# Minibinder variants against acylphosphatase

The target is an acylphosphatase from the Terrabacteria group.

Target sequence: MTHDDTTTRIHVTITGLVQGVGFRYFATTQARRYGITGWAHNRHNGSVEIEAQGQADNLRQFTRQLHKGPRWSNVEHITITEIPALANERTFIVK

Starting binder sequence: SKEDEEQRQLIREMWQAALEMLKNSVLDEDNLKELKRVFEQLQEKAKEYGVELPPISEEDLKRIEKIVEEQKKRKANQ

In silico complex, binder last:
């Protein structure tokens, strides 16, 4: 099986019933599972904004989980855009 | 069921992530308010799914109170 070791970074905007339901902490659990660094932030317009970085295969698994969210959330729309990677990022934080 | 067990595991993991946020972060008032709401929601979901969660310790509760007090002091001194 070919391992994809390319580091990729994405910017994600998630709309729906995604604030006040622990979505940022859900994202943290998934980031740990897949070795993802970055951050999650609640925008004032009710969306969740995420930057996430990791190996491409793991990042794809991470985004699959973002489409699900906790069962009590409701993800209506996700926008994903590739952005330049950062050096020396070591954690995934809620901010 | 299998889906229920996945939700139970998720509830446990989110609880631990929320506790770590509390212990390791500088929290503003808005994030602290949402974190409190998240703890309450996870407790409700834990009851629904039959999950036992470790209680929020007195030490952690005191930490929450200290963070709120320090934020109020900074606002008052500005």

All structures and outcomes here are computed predictions, and none has been measured experimentally.

## Step 1: M21L and V38S

Together, M21L and V38S are predicted to destabilize the complex severely. In the starting binder, M21 on helix 1 rests against target Y25 and V94, while V38 on helix 2 meets target G22 and Y25. Leucine branches where methionine is slender, and serine replaces a nonpolar surface with a hydroxyl. The variant has no reliable bound structure, and either mutation could be responsible. The starting design remains the current lead.

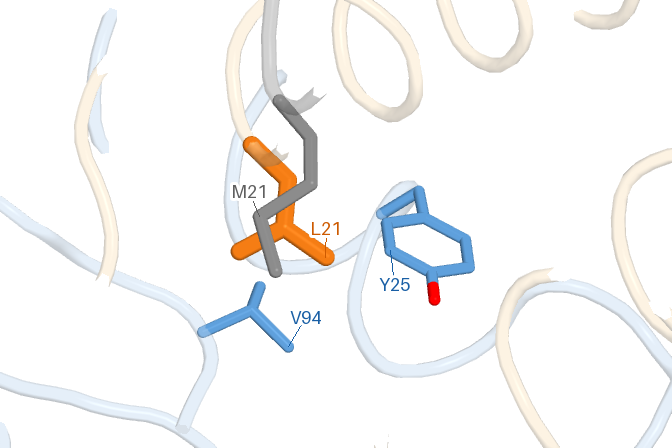
M21L beside target Y25 and V94, with the old side chain gray, the new one orange and target residues blue. Here and below, any dashes link polar atoms that lie close in one sampled model; a bond that most other predictions lack is treated as absent in the text.

## Step 2: L10A and L35S

Predicted affinity is far lower with L10A and L35S, and neither is kept. Binder L10 on helix 1 lies against target F26 and P70, and L35 on helix 2 against target Y25. With both leucines shortened, the binder cannot be placed with confidence. Lost hydrophobic cover over the target's aromatic rings is a plausible cause, though the two effects cannot be separated.

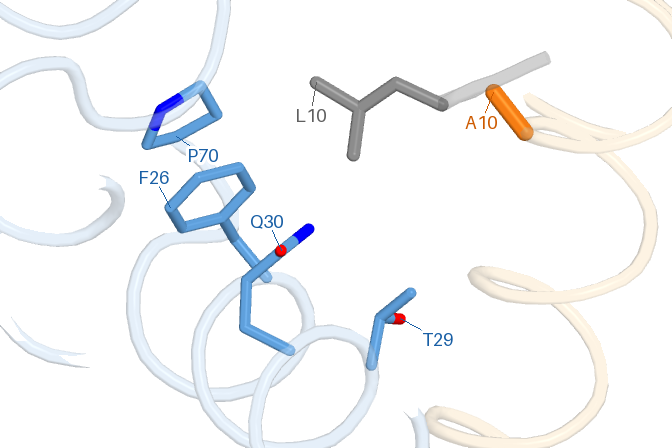
L10A with target F26, T29, Q30 and P70.

## Step 3: E34D

E34D improves predicted binding greatly and gives a new current lead. On binder helix 2, either acid forms a salt bridge with target R24 and hydrogen bonds to target N42 and the G20 backbone. Aspartate does so with one less methylene, and binder A18 now also reaches target Y25. The shorter side chain may hold the same polar network at a lower cost in flexibility, or let the binder settle closer.

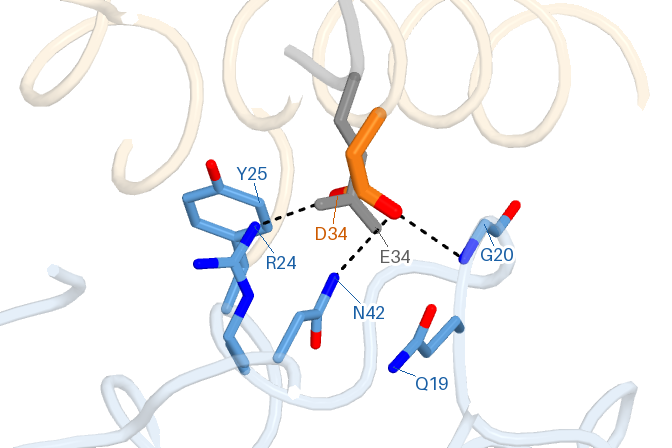
E34D among target Q19, G20, R24, Y25 and N42.

## Step 4: D4S and L10F

The D4S and L10F variant underperforms badly in silico and is dropped. Binder D4, early in helix 1, has no lasting contact with the target, whereas L10 touches target F26. Phenylalanine may be too bulky there, but no dependable pose emerges to show this, and removing the D4 charge could also matter.

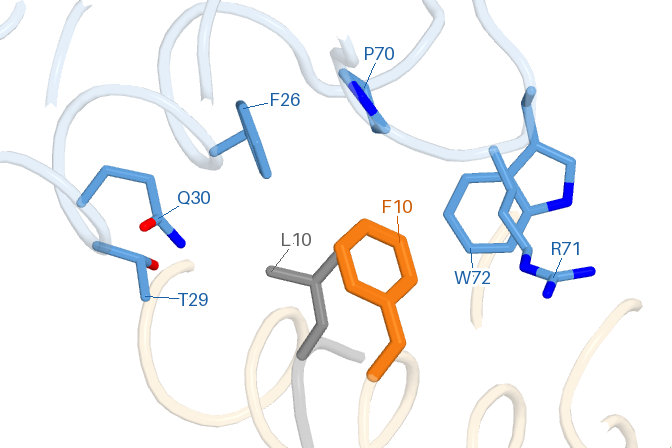
L10F near target F26, P70, R71 and W72.

## Step 5: M21N

M21N is predicted to be very harmful, so methionine stays. Asparagine at binder position 21 still touches target Y25 and V94 and even adds a hydrogen bond to Y25, so the contacts alone do not explain the drop. In this background, the new bond may fail to repay the loss of methionine's larger nonpolar surface.

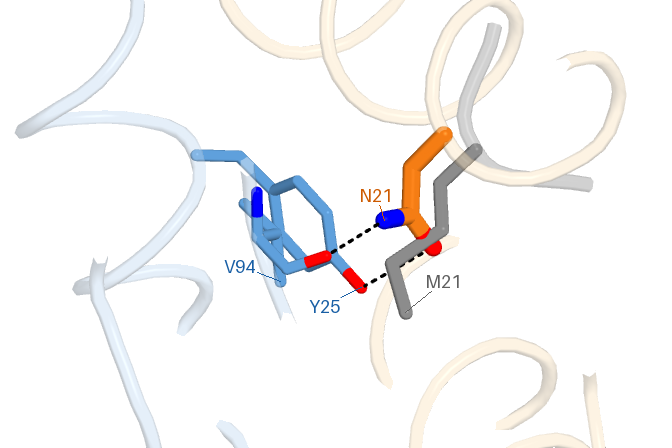
M21N next to target Y25 and V94.

## Step 6: A17V and Q41Y

Predicted binding is reduced by A17V with Q41Y, and the current lead stands. On binder helix 1, valine keeps alanine's contacts with target Y25 and T28. On helix 2, tyrosine keeps glutamine's contact with target W72 and adds target V21. Binder D4 gains a salt bridge to target R71, but binder L42 loses W72. The larger side chains may shift the fit, trading existing packing for less useful contacts.

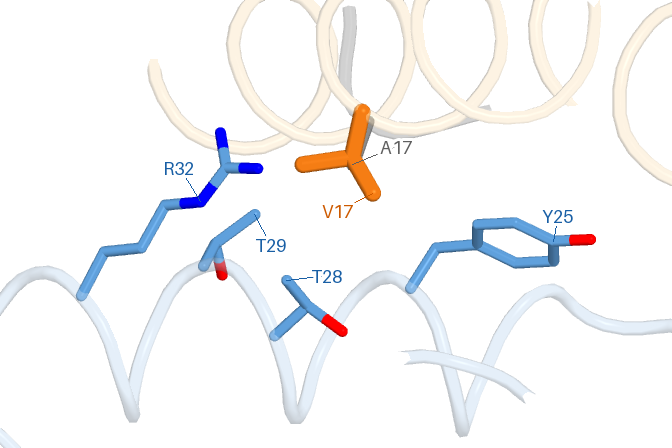
A17V with target Y25, T28, T29 and R32.

## Step 7: D34E and L61V

D34E and L61V lower predicted affinity sharply and are not carried forward. The restored glutamate engages target G20, R24 and N42, as aspartate does, while binder position 61 on helix 3 has no steady target contact with either side chain. Added packing, including binder L10 on target P70 and binder Q41 on target V21, does not compensate. Since this mirrors step 3, the longer acid is the likely cause, although L61V may contribute.

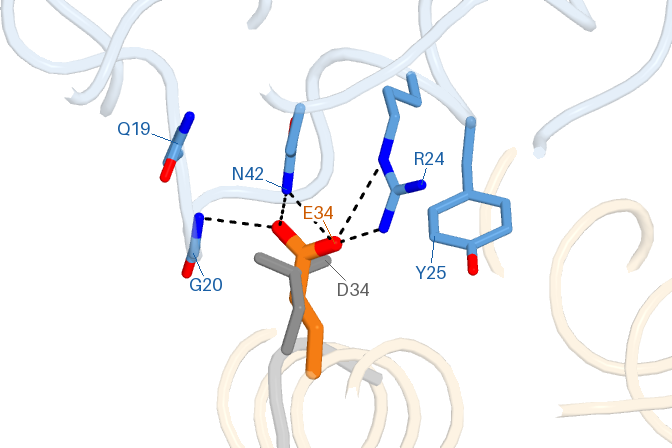
D34E among target G20, R24, Y25 and N42.

## Step 8: E13V and D30R

E13V and D30R are predicted to destabilize the complex greatly, and both are discarded. Binder E13 on helix 1 leans on target T29, and D30 on helix 2 only grazes target H44. The variant yields no trustworthy pose. Removing two acids and adding an arginine could be unfavorable against a target face bearing R24, R32 and R71, and valine also suits a helix less well than glutamate.

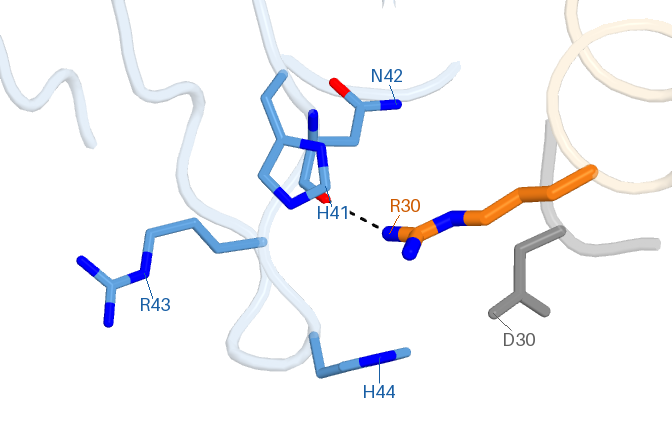
D30R near target H41, N42, R43 and H44.

## Step 9: E20L

E20L underperforms the current lead in silico and is set aside. Binder E20 on helix 1 forms a salt bridge with target R32, whereas leucine finds no stable partner on the target. This site appears to reward a complementary charge, which a hydrophobic side chain cannot supply.

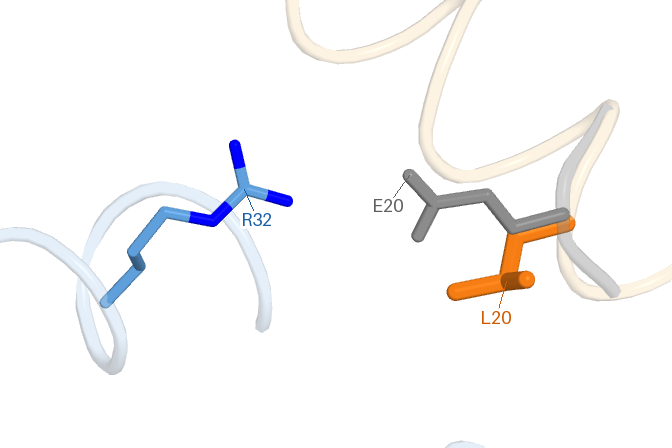
E20L and target R32.

## Step 10: A17L and V38Y

With A17L and V38Y, predicted binding is heavily reduced, so the current lead is retained. Binder A17 fits against target Y25 and T28, and binder V38 against target G22 and Y25. Both replacements are much larger, and the bound arrangement becomes uncertain. Crowding is a reasonable inference, particularly at G22, where the binder lies directly against the target's main chain.

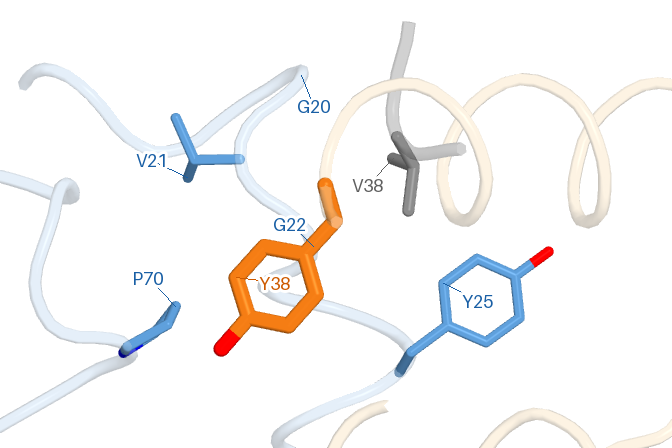
V38Y with target G20, V21, G22, Y25 and P70.

## Step 11: Y49D

Y49D is predicted to be harmless, but it brings no clear gain and is not adopted. Binder Y49 on helix 2 hydrogen bonds to target R71, while the shorter aspartate hardly reaches that residue. The hydrogen bond therefore seems dispensable, unless the added negative charge near the arginine offsets its loss.

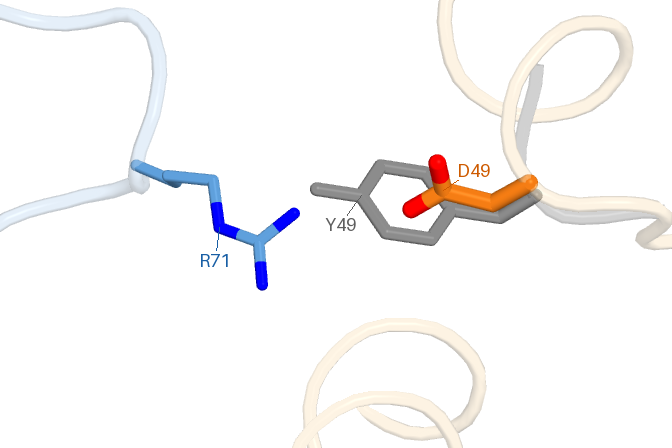
Y49D and target R71.

## Step 12: I64Q

Predicted affinity is higher with I64Q, which joins E34D in the current lead. Binder position 64 lies on helix 3, and neither isoleucine nor glutamine holds a contact with the target, so the interface does not explain the gain. An effect on the binder's own fold or surface is possible, as glutamine is polar and well suited to helices.

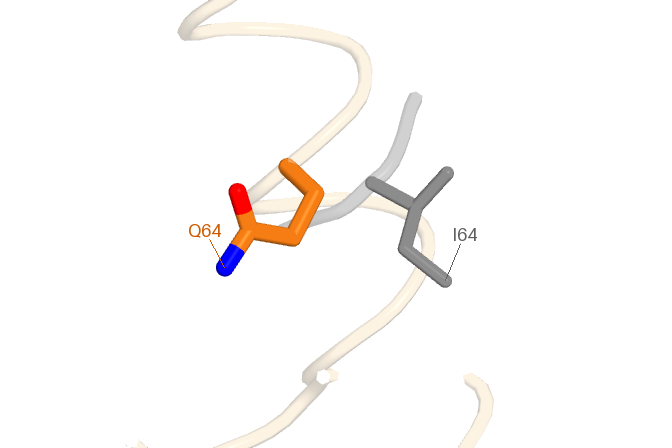
I64Q, with the old binder laid onto the new pose and no target residue close enough to draw.

## Step 13: M14V and L42F

The combination of M14V and L42F is predicted to be very harmful and is dropped. Binder M14 on helix 1 spans target G22, F26, P70 and W72, of which valine retains only F26. On helix 2, phenylalanine keeps the L42 contact with target W72 and extends to V21 and G22. Binder L10 and V38 gain contacts too, while binder Q41 loses W72. This rearranged packing apparently cannot replace methionine's reach, though the bulk of F42 may carry its own cost.

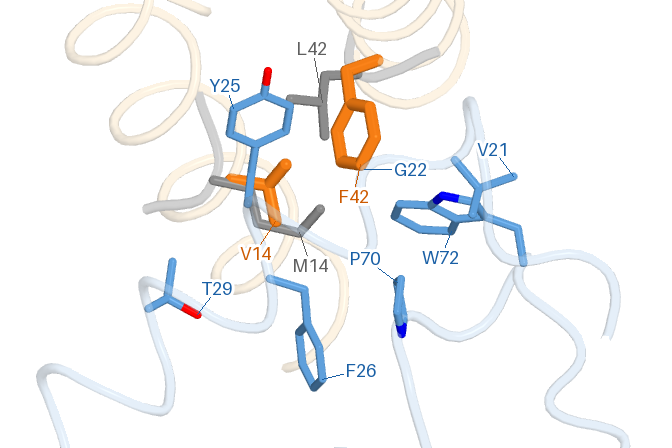
M14V and L42F among target V21, G22, F26, P70 and W72.

## Step 14: L35K

L35K is predicted to destabilize the complex strongly, and leucine stays. Binder L35 normally sits against the ring of target Y25, and with lysine no convincing bound pose is found. A charged group is probably costly in this hydrophobic contact, where it would have to give up some of its surrounding water.

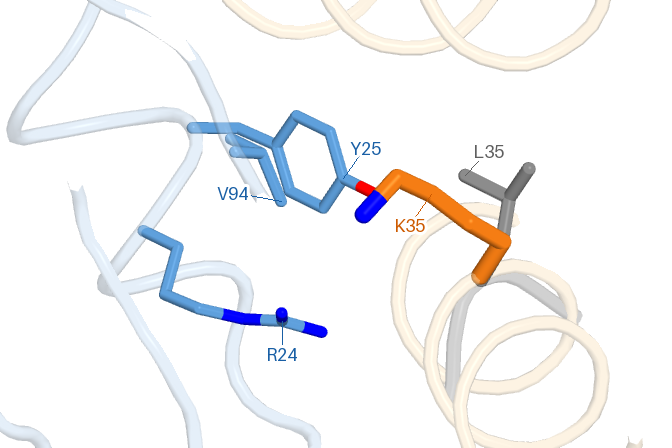
L35K laid onto the earlier design's pose, with target R24, Y25 and V94.

## Step 15: L35F

L35F gives much lower predicted affinity, leaving the current lead in place. Although larger than leucine, phenylalanine only brushes target Y25. New contacts from binder M14, V38 and Y49, to target Y25, G20 and R71 respectively, do not make up the difference. Position 35 seems to need a matching shape as well as nonpolar character.

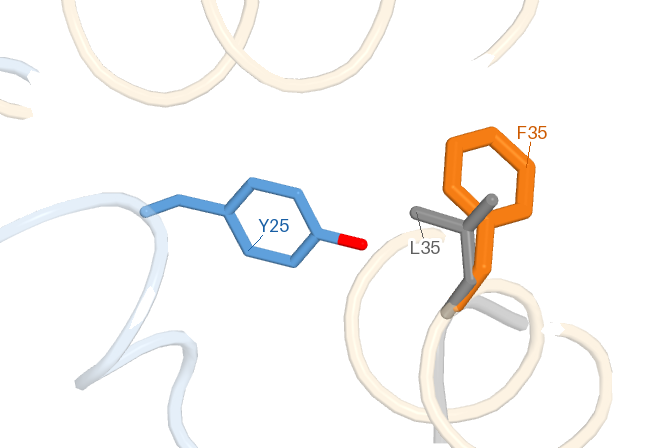
L35F beside target Y25.

## Step 16: M14W

M14W underperforms by a wide margin in silico and is not kept. The binder's flexible methionine fits among target G22, F26, P70 and W72, whereas the tryptophan variant cannot be positioned reliably. Its rigid double ring probably does not fit that space. Read alongside step 13, this suggests a site suited to a long, narrow side chain.

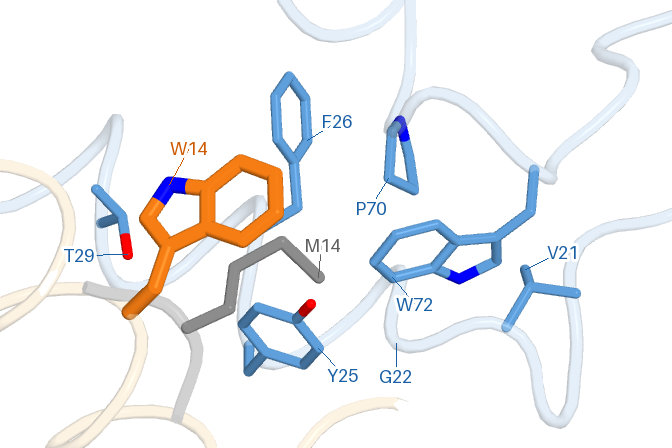
M14W surrounded by target G22, Y25, F26, P70 and W72.

## Step 17: M21H and Q41I

M21H and Q41I together are predicted to stabilize the complex, and both enter the current lead. Binder H21 preserves the packing against target Y25 and V94 and adds hydrogen bonds to Y25 and the V94 backbone. Binder I41 keeps glutamine's contact with target W72 and adds V21, although binder I11 loses W72. Histidine offers both a flat packing surface and polar atoms, and isoleucine suits its nonpolar neighbors, so either or both could supply the gain.

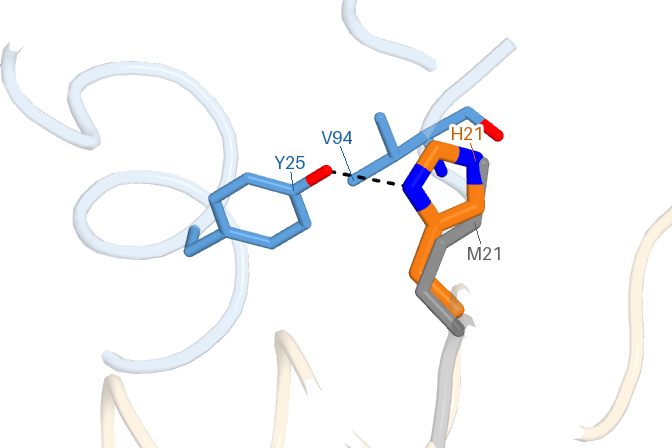
M21H with target Y25 and V94.

## Step 18: L35R

Predicted binding is reduced with L35R, so the binder keeps leucine. Arginine makes only glancing contact with target Y25, where leucine packs against the ring. The penalty is milder than for lysine or phenylalanine, though in a different background, and it again points to the value of leucine's fit.

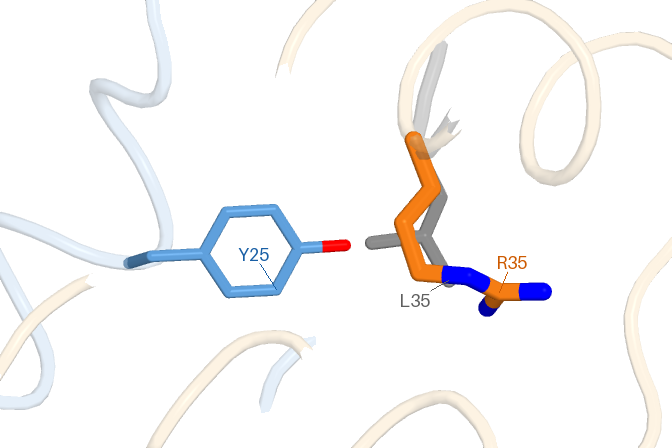
L35R beside target Y25.

## Step 19: A17V and H21N

A17V with H21N leaves predicted binding essentially unchanged, and the current lead is kept. Binder V17 retains the contacts with target Y25 and T28. Binder N21 still touches Y25 but gives up histidine's hydrogen bonds and its contact with target V94. Elsewhere, binder I11 regains target W72, while binder M14, A18 and D34 lose target P70, Y25 and N42 respectively. The contacts do not explain the neutral result. Given steps 5 and 6, the effects of V17 and N21 may depend on the surrounding sequence.

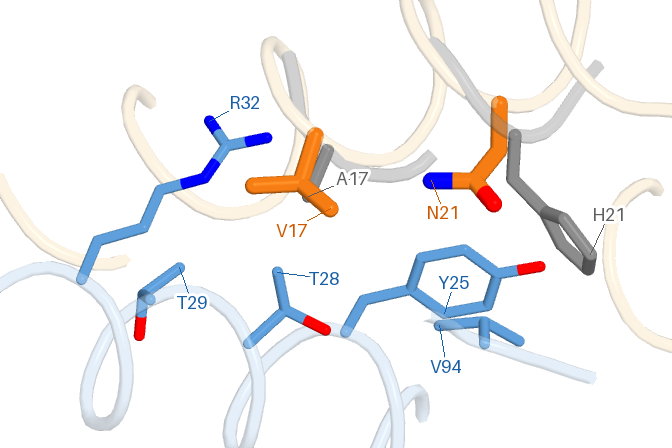
A17V and H21N with target Y25, T28, T29, R32 and V94.

## The design with M21H, E34D, Q41I and I64Q

The best design overall carries these four mutations, and its predicted affinity is far higher than that of the starting binder.

Final binder sequence: SKEDEEQRQLIREMWQAALEHLKNSVLDEDNLKDLKRVFEILQEKAKEYGVELPPISEEDLKRQEKIVEEQKKRKANQ

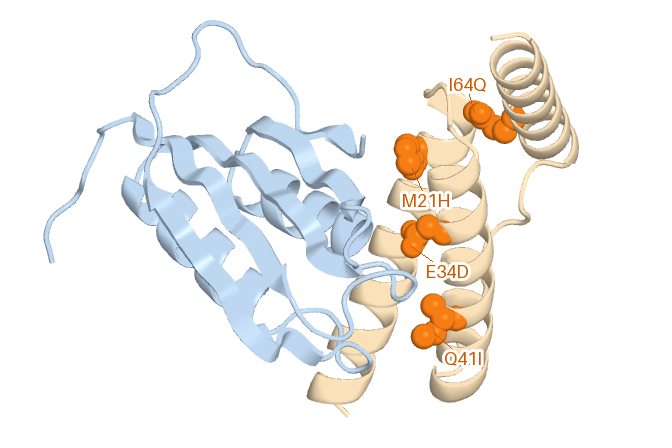
The whole final complex, with the target pale blue, the binder pale orange and the side chains changed by M21H, E34D, Q41I and I64Q as orange spheres.

## What this target wants from a binder

The predictions favor two helices covering the target's hydrophobic surface around G22, Y25, F26 and W72. Single mutations support a flexible methionine at binder position 14 and a leucine at 35 against target Y25. Binder L10, a small residue at 17, V38 and L42 complete this surface, though their evidence comes only from paired mutations. Histidine at 21 and isoleucine at 41 are favored as a pair, reaching target Y25 and V94 on one side and V21 and W72 on the other.

Around that core, the predictions favor acids facing target arginines. The clearest preference is for aspartate over glutamate at binder position 34, next to target R24, N42 and the G20 backbone, followed by glutamate at 20 opposite target R32. The hydrogen bond from binder Y49 to target R71 appears optional, and glutamine at 64 is predicted to help from outside the interface.

Changes to avoid are a charged or aromatic residue at binder position 35, tryptophan at 14 and loss of the acid at 20. Large changes in size at 10 or 38 also warrant caution. Extra contacts alone are a poor guide, since several variants gain them while their predicted affinity falls.